Antibody Fv variants against bacterial thioredoxin

The binder covered a patch of bacterial thioredoxin made mostly of loops, with strands and helices along its edges. The patch offered tryptophan and proline rings, a pair of adjacent aspartates and several basic side chains. Nothing here was measured, and every structure and outcome is a computed prediction.

Target sequence: MASVTAVGDDSFEQEVLQSSTPVLIDFWAPWCGPCRAIAPVVQEIAQDYAGKLKVLKMNVDDNPRTPSRYGVRGIPNLIIFHGGQVKEQIVGAVPKAQLVKAIDQVVNGNA

Starting Fv: VH: QVQLVQSGAEVKKPGASVKVSCKAFGYTFTSFSIHWVRQAPGQGLEWVGWIQPKEDETNYAQKFQGRVTMTRDTSISTAYMELSRLRSDDTAVYYCARRLGPFIPGFIWGQGTMVTVSS VL: DIQMTQSPSSVSASVGDRVTIACRASESIKDFLNWYQQRPGKAPQLLIYAASNLASGVPSRFSGSGSGTDFTLTINSLQPEDFATYYCQQNFKYPLTFGGGTKLEIK

Predicted starting complex, target first:
């Protein structure tokens, strides 16, 4: 069963920017109620896109560098990377269908 | 207001272990990681590691890997740091600390716990 | 690990003086630098985060500057309560590392 794994500032380059697979990264923190509300949806996406999308999460309090680099000033904030570049960014808690639409544009290569 | 209150001073012999507690007040304990930083007498500050209480996730400085264990009891909002196989150069004040607030990376600190390791 | 070097190790100054304290990182840390004040027998307290942002409740006579590898803490018009030890700390990569400290003493 695919799962959402943690990434930090020190592993970000290797795990996200150098990934050959598209990457969805969930910027979150434990104090963030809306982050907790979308966590099950992000887990479903990790399962649904196993093999097609790497799904990671980053605690913004423990890892301040990456959020600053990508202008993350509020959470939840989800960013899709492919080929080391930002392809989509979703600010706030949104319905699963909206996330799936953004993911499909990147994963299907049709962007 | 956010406050971190630590256990009292400890005197230990070389080879023993010490376990320092850090009780959190004024916020939801699981919302922030607890960092541990030590300061030898008359010396600077040295980061030991952190524990994220909600995830029970830890990150230790390589120097302490294999000797330090960080744990927590969320029912009493308390974090712990245990250091084993103590040496005289482990004599220090041990601080717990938390990030000041969302997107503010600096620390607020507990009052410190003196651990003395002597023969 | 990123080495943080502070200078000077101590400064003797009078109330009303202007004091500067330098901090240098062994590699670029961008603006990921904090400054702390530590009074004898007390825990450190945050003064400056992200190189130049004053923490809440810190007097405006404190300021920070710099980016990359070279950073400065400045205290304008020194007050009696400012006699303490000051530490810089990088928050760019783990392990987090601190400067060796600068002790500010009354002349």
């Amino acid at each position: 069963m695919a799962s959402v794994t943690a990434v930090g500032d020190d592993s970000f380059e290797q795990e996200v920017l150098q990934s050959s697979t598209p990457v969805l990264i969930d910027f979150w923190a434990p104090w963030c109620g809306p982050c907790r509300a979308i966590a099950p949806v992000v887990q479903e996406i990790a399962q649904d896109y196993a093999g097609k999308l790497k799904v990671l999460k980053m605690n913004v309090d423990d890892n301040p560098r990456t959020p600053s680099r990508y202008g993350v000033r509020g959470i939840p904030n989800l960013i899709i990377f492919h080929g080391g570049q930002v392809k989509e960014q979703i600010v706030g808690a949104v319905p699963k269908a909206q996330l799936v639409k953004a993911i499909d544009q990147v994963v299907n290569g049709n962007a | 207001q956010v406050q971190l209150v630590q256990s009292g001073a400890e005197v230990k012999k070389p080879g023993a272990s010490v376990k320092v507690s850090c009780k959190a007040f004024g916020y939801t304990f699981t919302s922030f990681s607890i960092h541990w930083v030590r300061q030898a007498p008359g010396q600077g500050l040295e980061w030991v590691g952190w524990i994220q209480p909600k995830e029970d996730e830890t990150n230790y400085a390589q120097k302490f890997q294999g000797r330090v264990t960080m744990t927590r009891d969320t029912s009493i909002s308390t974090a712990y740091m245990e250091l084993s196989r103590l040496r005289s150069d482990d004599t220090a004040v041990y601080y717990c600390a938390r990030r000041l607030g969302p997107f503010i990376p600096g620390f607020i600190w507990g009052q410190g716990t003196m651990v003395t390791v002597s023969s | 690990d990123i080495q943080m070097t502070q200078s000077p190790s101590s400064v003797s100054a009078s109330v009303g003086d202007r004091v500067t304290i330098a901090c240098r990182a062994s590699e670029s840390i961008k603006d990921f630098l904090n400054w702390y004040q530590q009074r004898p027998g007390k825990a450190p307290q945050l003064l400056i985060y992200a190189a130049s942002n004053l923490a809440s409740g810190v007097p405006s006579r404190f300021s920070g500057s710099g980016s990359g590898t070279d950073f400065t803490l400045t205290i304008n018009s020194l007050q009696p309560e400012d006699f303490a030890t000051y530490y810089c700390q990088q928050n760019f990569k783990y392990p987090l590392t601190f400067g060796g400290g600068t002790k500010l003493e009354i002349k």

Binder residues carry HC for the heavy chain or LC for the light chain, and residues with neither label belong to the target. Numbering runs sequentially along each chain and follows no antibody scheme. Each candidate was made from the running best, initially the starting Fv, and compared with it.

The first candidate combined HC S33D and LC F32W. HC S33, in CDR-H1, had hydrogen-bonded to target D62, and LC F32, in CDR-L1, had rested against P64 and R65. As a result of the two swaps, predicted affinity fell sharply, and neither was kept. The model gave no reliable binding pose. An aspartate facing D62 could have been repelled, and tryptophan could have crowded the helix, but the pairing left the cause open.

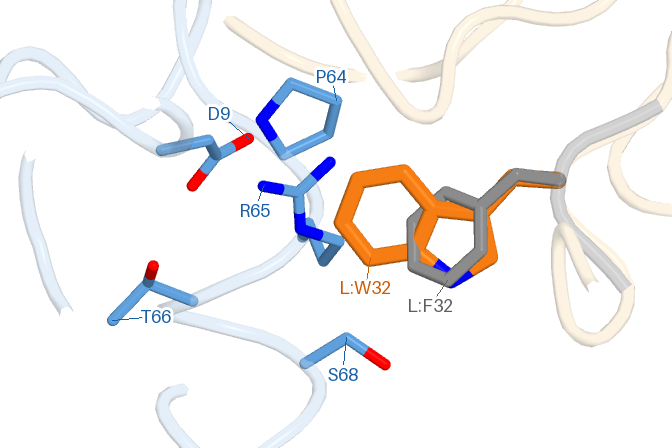
LC F32W laid onto the earlier design's pose near target P64, R65 and S68, with the old side chain gray, the new one orange and target residues blue. Dashes in these pictures mark polar contacts in a single prediction; a bond that most other predictions lack is treated as absent in the text.

Two CDR-H2 swaps followed, HC Q52H and HC E55D. The glutamine had only grazed target P30, N59 and D62, while the glutamate had lain against W28 and formed a salt bridge with K57. Relative to the running best, the pair was predicted to be very detrimental to binding and was dropped. The Fv could not be placed with confidence. Aspartate keeps the charge but is one carbon shorter, so it may have fallen short of K57, although the histidine could equally have been responsible.

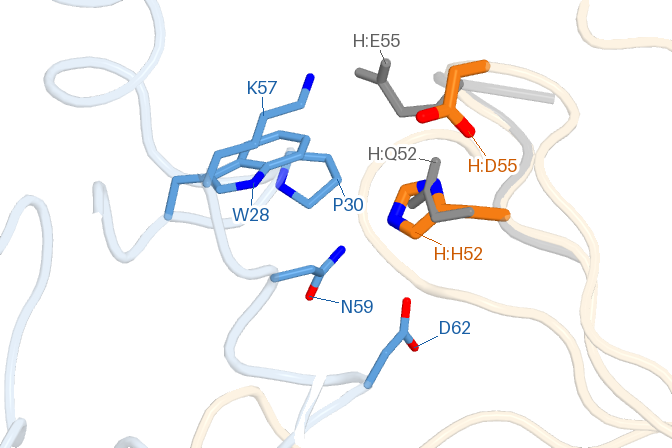
HC Q52H and HC E55D laid onto the earlier design's pose, with target W28, P30, K57, N59 and D62.

LC F92I changed a CDR-L3 residue that had packed against target R65 and hydrogen-bonded to it through the binder's backbone. The isoleucine form was predicted to grip the target far less tightly and was set aside. No dependable pose emerged. A flat ring can lie along an arginine side chain, and isoleucine, which branches close to the backbone, probably could not supply the same surface.

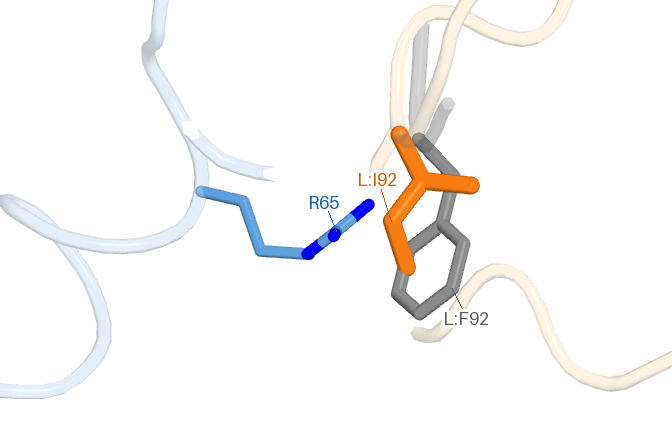
LC F92I laid onto the earlier design's pose beside target R65.

HC Q52H was then tried alone, replacing the glutamine that brushed target P30, N59 and D62. With this swap, computed affinity dropped steeply, and the starting Fv remained the running best. The pose was again uncertain. Histidine was therefore enough to account for the earlier paired loss, leaving the effect of HC E55D unknown. The glutamine's light contacts explained little, though a rigid ring may not have fitted where a flexible chain did.

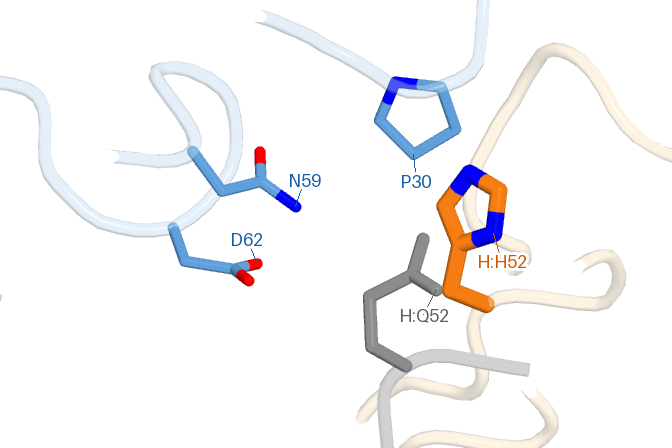
HC Q52H with target P30, N59 and D62.

The next candidate carried LC F92Y and LC Y94K, both in CDR-L3. LC F92 had engaged target R65, and LC Y94 had hydrogen-bonded to the backbone of D62 and, through its own backbone, to D10. The pair was predicted to benefit binding and became the running best. LC Y92 preserved the packing and backbone bond with R65. LC K94 kept the bond to D62 but not the one to D10, and HC R99 gained packing against D61. Lysine plausibly suited this acidic neighborhood, but neither swap could be credited separately.

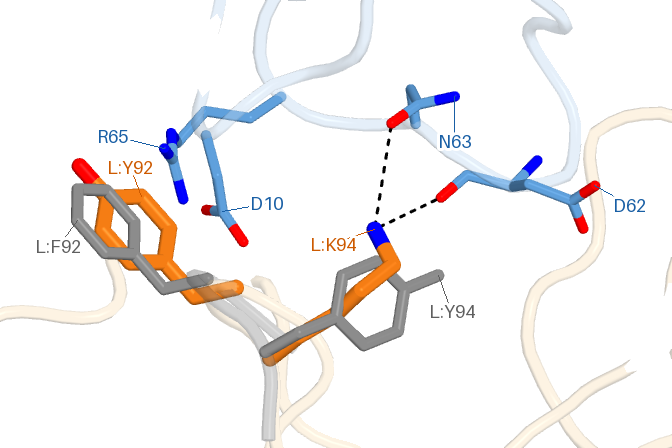
LC F92Y and LC Y94K with target D10, D62, N63 and R65.

HC F32P replaced a CDR-H1 ring that leaned on target W31. The proline form was modelled as holding the target much more weakly and was not kept. It had no trustworthy pose. Proline removes the aromatic surface and restricts the backbone, so it may have both cost the W31 contact and displaced the neighboring HC S33.

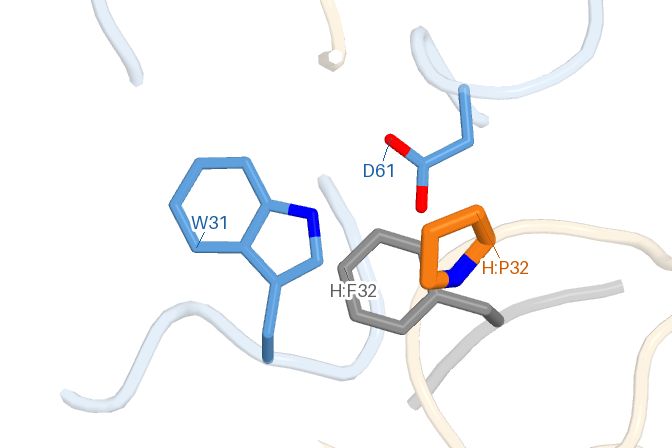
HC F32P with target W31 and D61.

LC F32N put a small amide where the CDR-L1 ring had covered target P64 and R65. As a result, expected affinity decreased greatly, and the phenylalanine stayed. The new contacts could not be assigned. The likely loss was a close-fitting nonpolar face against the proline ring and the arginine's carbon chain.

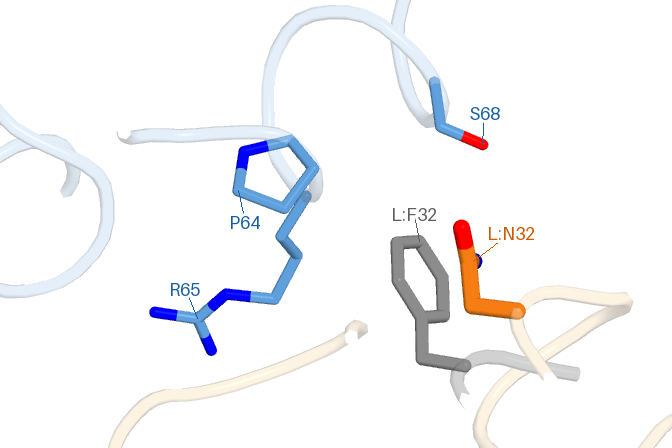
LC F32N with target P64, R65 and S68.

HC S31D altered a CDR-H1 serine that sat against target W31. Relative to the running best, the swap was computed to be beneficial for binding, and it was carried forward. The aspartate touched W31 as the serine had, so the contacts did not explain the gain.

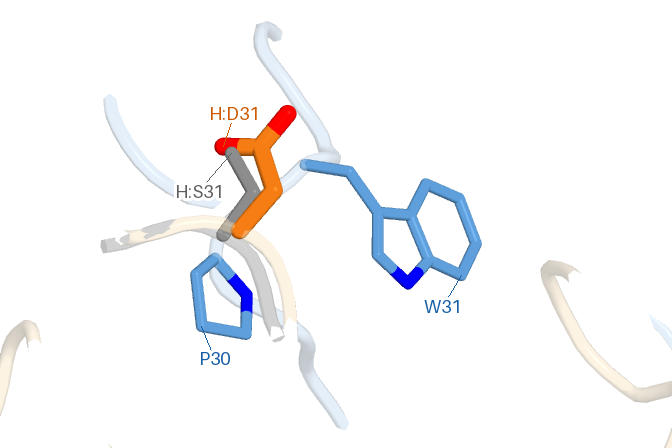
HC S31D with target P30 and W31.

LC N91L changed a CDR-L3 asparagine that made only glancing contact with target P64. The leucine form was predicted to grip far less tightly and was discarded. Leucine likewise only skimmed P64, while HC F103 lost its packing against I75. The harm may have been indirect, with the asparagine helping to position CDR-H3.

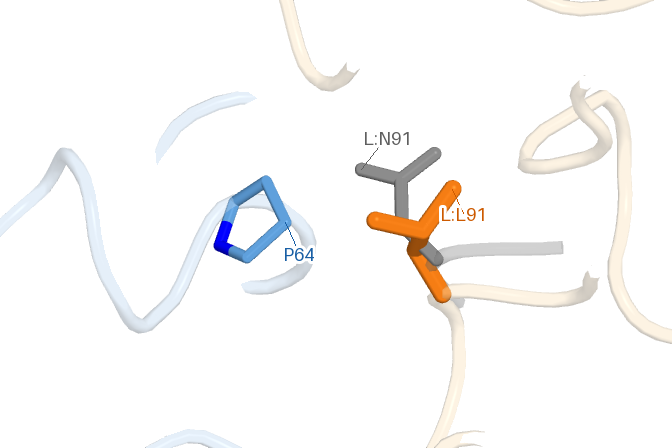
LC N91L beside target P64.

HC F103E came together with LC Y92M. HC F103, in CDR-H3, had nestled among target W31, V60, R73, G74 and I75, and LC Y92 had packed and backbone-bonded with R65. Predicted affinity fell a long way as a result, and both rings were retained. No credible pose was found. Placing a carboxylate on a largely nonpolar patch was probably costly, though losing the ring beside R65 may also have contributed.

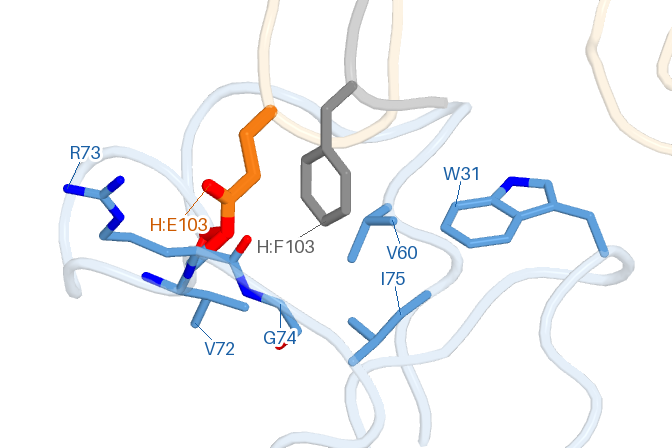
HC F103E with target W31, V60, V72, R73, G74 and I75.

Another candidate paired HC S33Y with LC Y92W, enlarging both the serine bonded to target D62 and the tyrosine lying along R65. The combination was expected to be strongly detrimental to binding and was not adopted. Its placement on the target was unresolved. Either larger side chain could have crowded the interface.

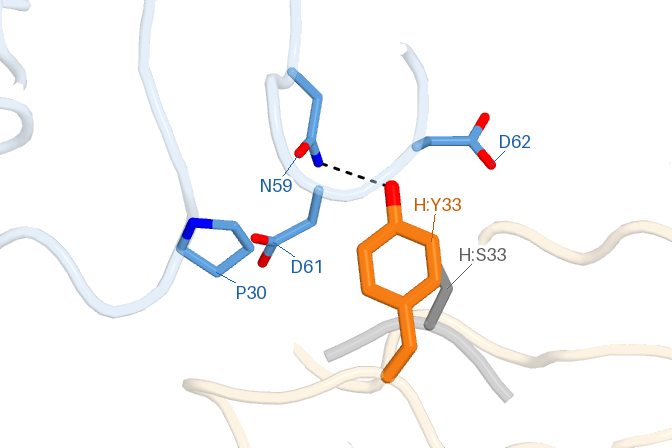
HC S33Y with target P30, N59, D61 and D62.

HC P102L replaced the CDR-H3 proline that packed against target W31. The leucine form bound much less tightly in the prediction, so proline stayed. There was no reliable pose to inspect. A bulkier nonpolar side chain may have fitted poorly between W31 and the acidic D61, with nothing to offset the lost rigidity.

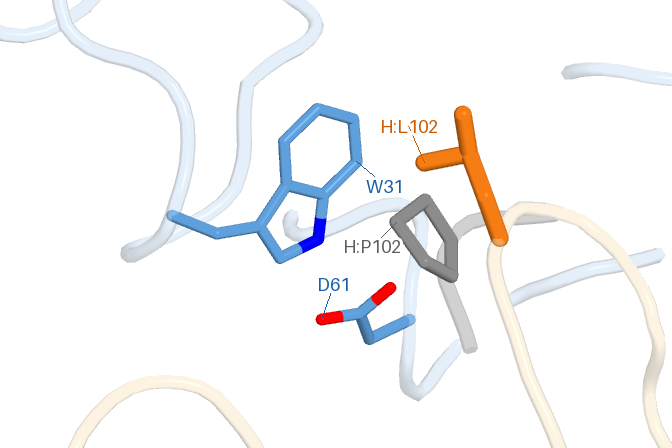
HC P102L with target W31 and D61.

HC S33R was combined with HC E57I. The serine had supplied a hydrogen bond to target D62, while the CDR-H2 glutamate had scarcely reached A6. With these swaps, modelled affinity decreased sharply, and the running best stood. The pose was too uncertain to read. Arginine complements D62 in charge but may have been too long for the space. Every replacement of HC S33 was larger than serine and came with a second swap, so a size limit was plausible but unproven.

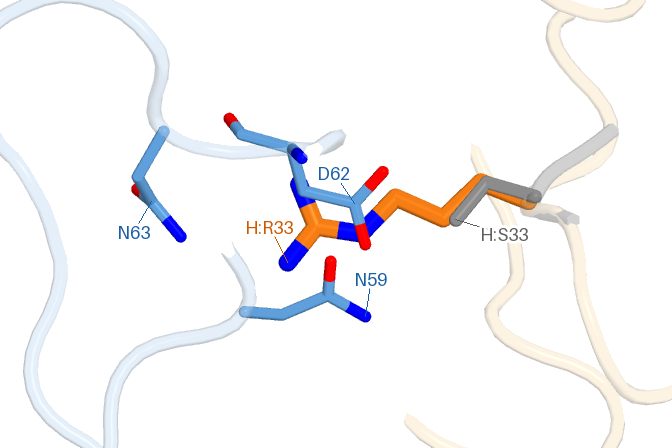
HC S33R laid onto the earlier design's pose, with target N59, D62 and N63.

HC K54Y changed a CDR-H2 lysine whose positive charge lay close to that of target R36. The swap was predicted to be beneficial for binding and joined the running best. The tyrosine packed against W28, P30 and R36. It probably helped both by removing repulsion and by laying a ring on surface the lysine had left unused.

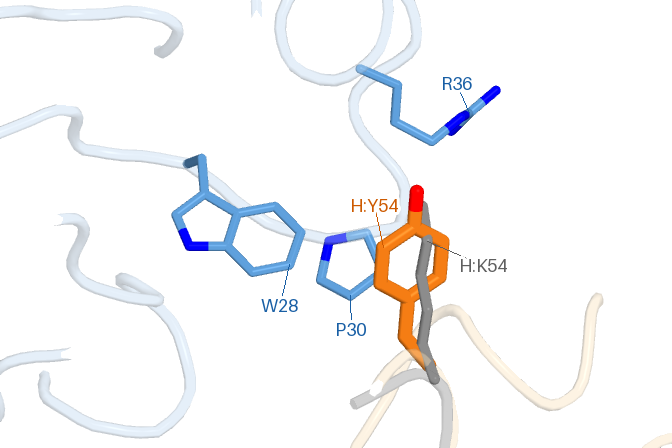
HC K54Y with target W28, P30 and R36.

HC P102D returned to the proline resting on target W31. The aspartate form was predicted to grip about as tightly as the running best and was not carried forward. It still touched W31 and added a hydrogen bond from its backbone to D61. Elsewhere, HC F103 traded W31 for V72, HC R99 stopped packing against D61, and LC K94 lost a hydrogen bond to N63. The gains and losses apparently cancelled.

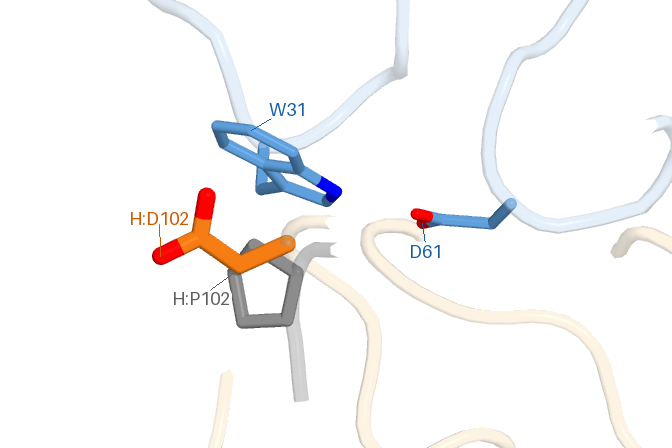
HC P102D with target W31 and D61.

HC P102V put valine at the same contact with target W31. As a result, computed affinity dropped greatly, and proline was again retained. Valine still met W31, and HC Q52 gained packing against P30, but HC F103 lost G74. These modest shifts did not fully explain so large a loss. Like leucine, valine may have changed the loop's shape without the compensating bond seen with aspartate.

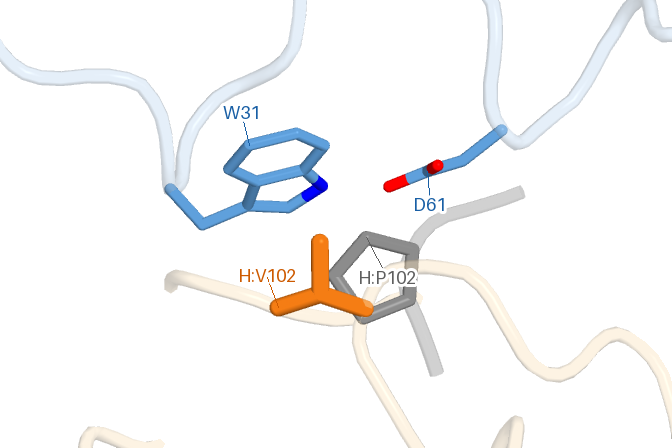
HC P102V with target W31 and D61.

The best design overall was the HC K54Y candidate, which also carried HC S31D, LC F92Y and LC Y94K. It was predicted to bind far better than the starting Fv, and its interface was modelled with confidence.

Final Fv: VH: QVQLVQSGAEVKKPGASVKVSCKAFGYTFTDFSIHWVRQAPGQGLEWVGWIQPYEDETNYAQKFQGRVTMTRDTSISTAYMELSRLRSDDTAVYYCARRLGPFIPGFIWGQGTMVTVSS VL: DIQMTQSPSSVSASVGDRVTIACRASESIKDFLNWYQQRPGKAPQLLIYAASNLASGVPSRFSGSGSGTDFTLTINSLQPEDFATYYCQQNYKKPLTFGGGTKLEIK

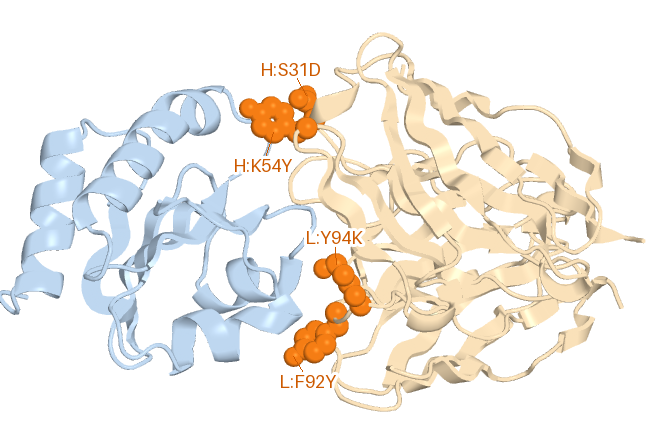
The whole final complex, with the target pale blue, the binder pale orange and the side chains that differ from the start shown as orange spheres.

The predictions favored rings against the target's nonpolar surfaces and arginines. HC F32, HC P102 and HC F103 gathered around W31, where aspartate was also preferred to serine at HC 31, and HC F103 extended to V60, R73 and G74. LC F32 covered P64 and R65, with phenylalanine or tyrosine at LC 92 alongside. Tyrosine at HC 54 suited W28, P30 and R36.

The favored design met the acidic loop with polar partners. HC R99 formed a salt bridge with D61, the small HC S33 hydrogen-bonded to D62, and LC K94 bonded to N63 and the D62 backbone. HC W50 also packed against D62, and HC E55 paired with K57, although none of these five positions was tested alone. The predictions argued against a positive charge beside R36, removal of the rings at HC 32, LC 32 or LC 92, and branched nonpolar residues at HC 102. Less directly, they discouraged bulk at HC 33 and charge at HC 103. They also favored keeping the amides of HC Q52 and LC N91, where single swaps were costly even though those residues hardly touched the target.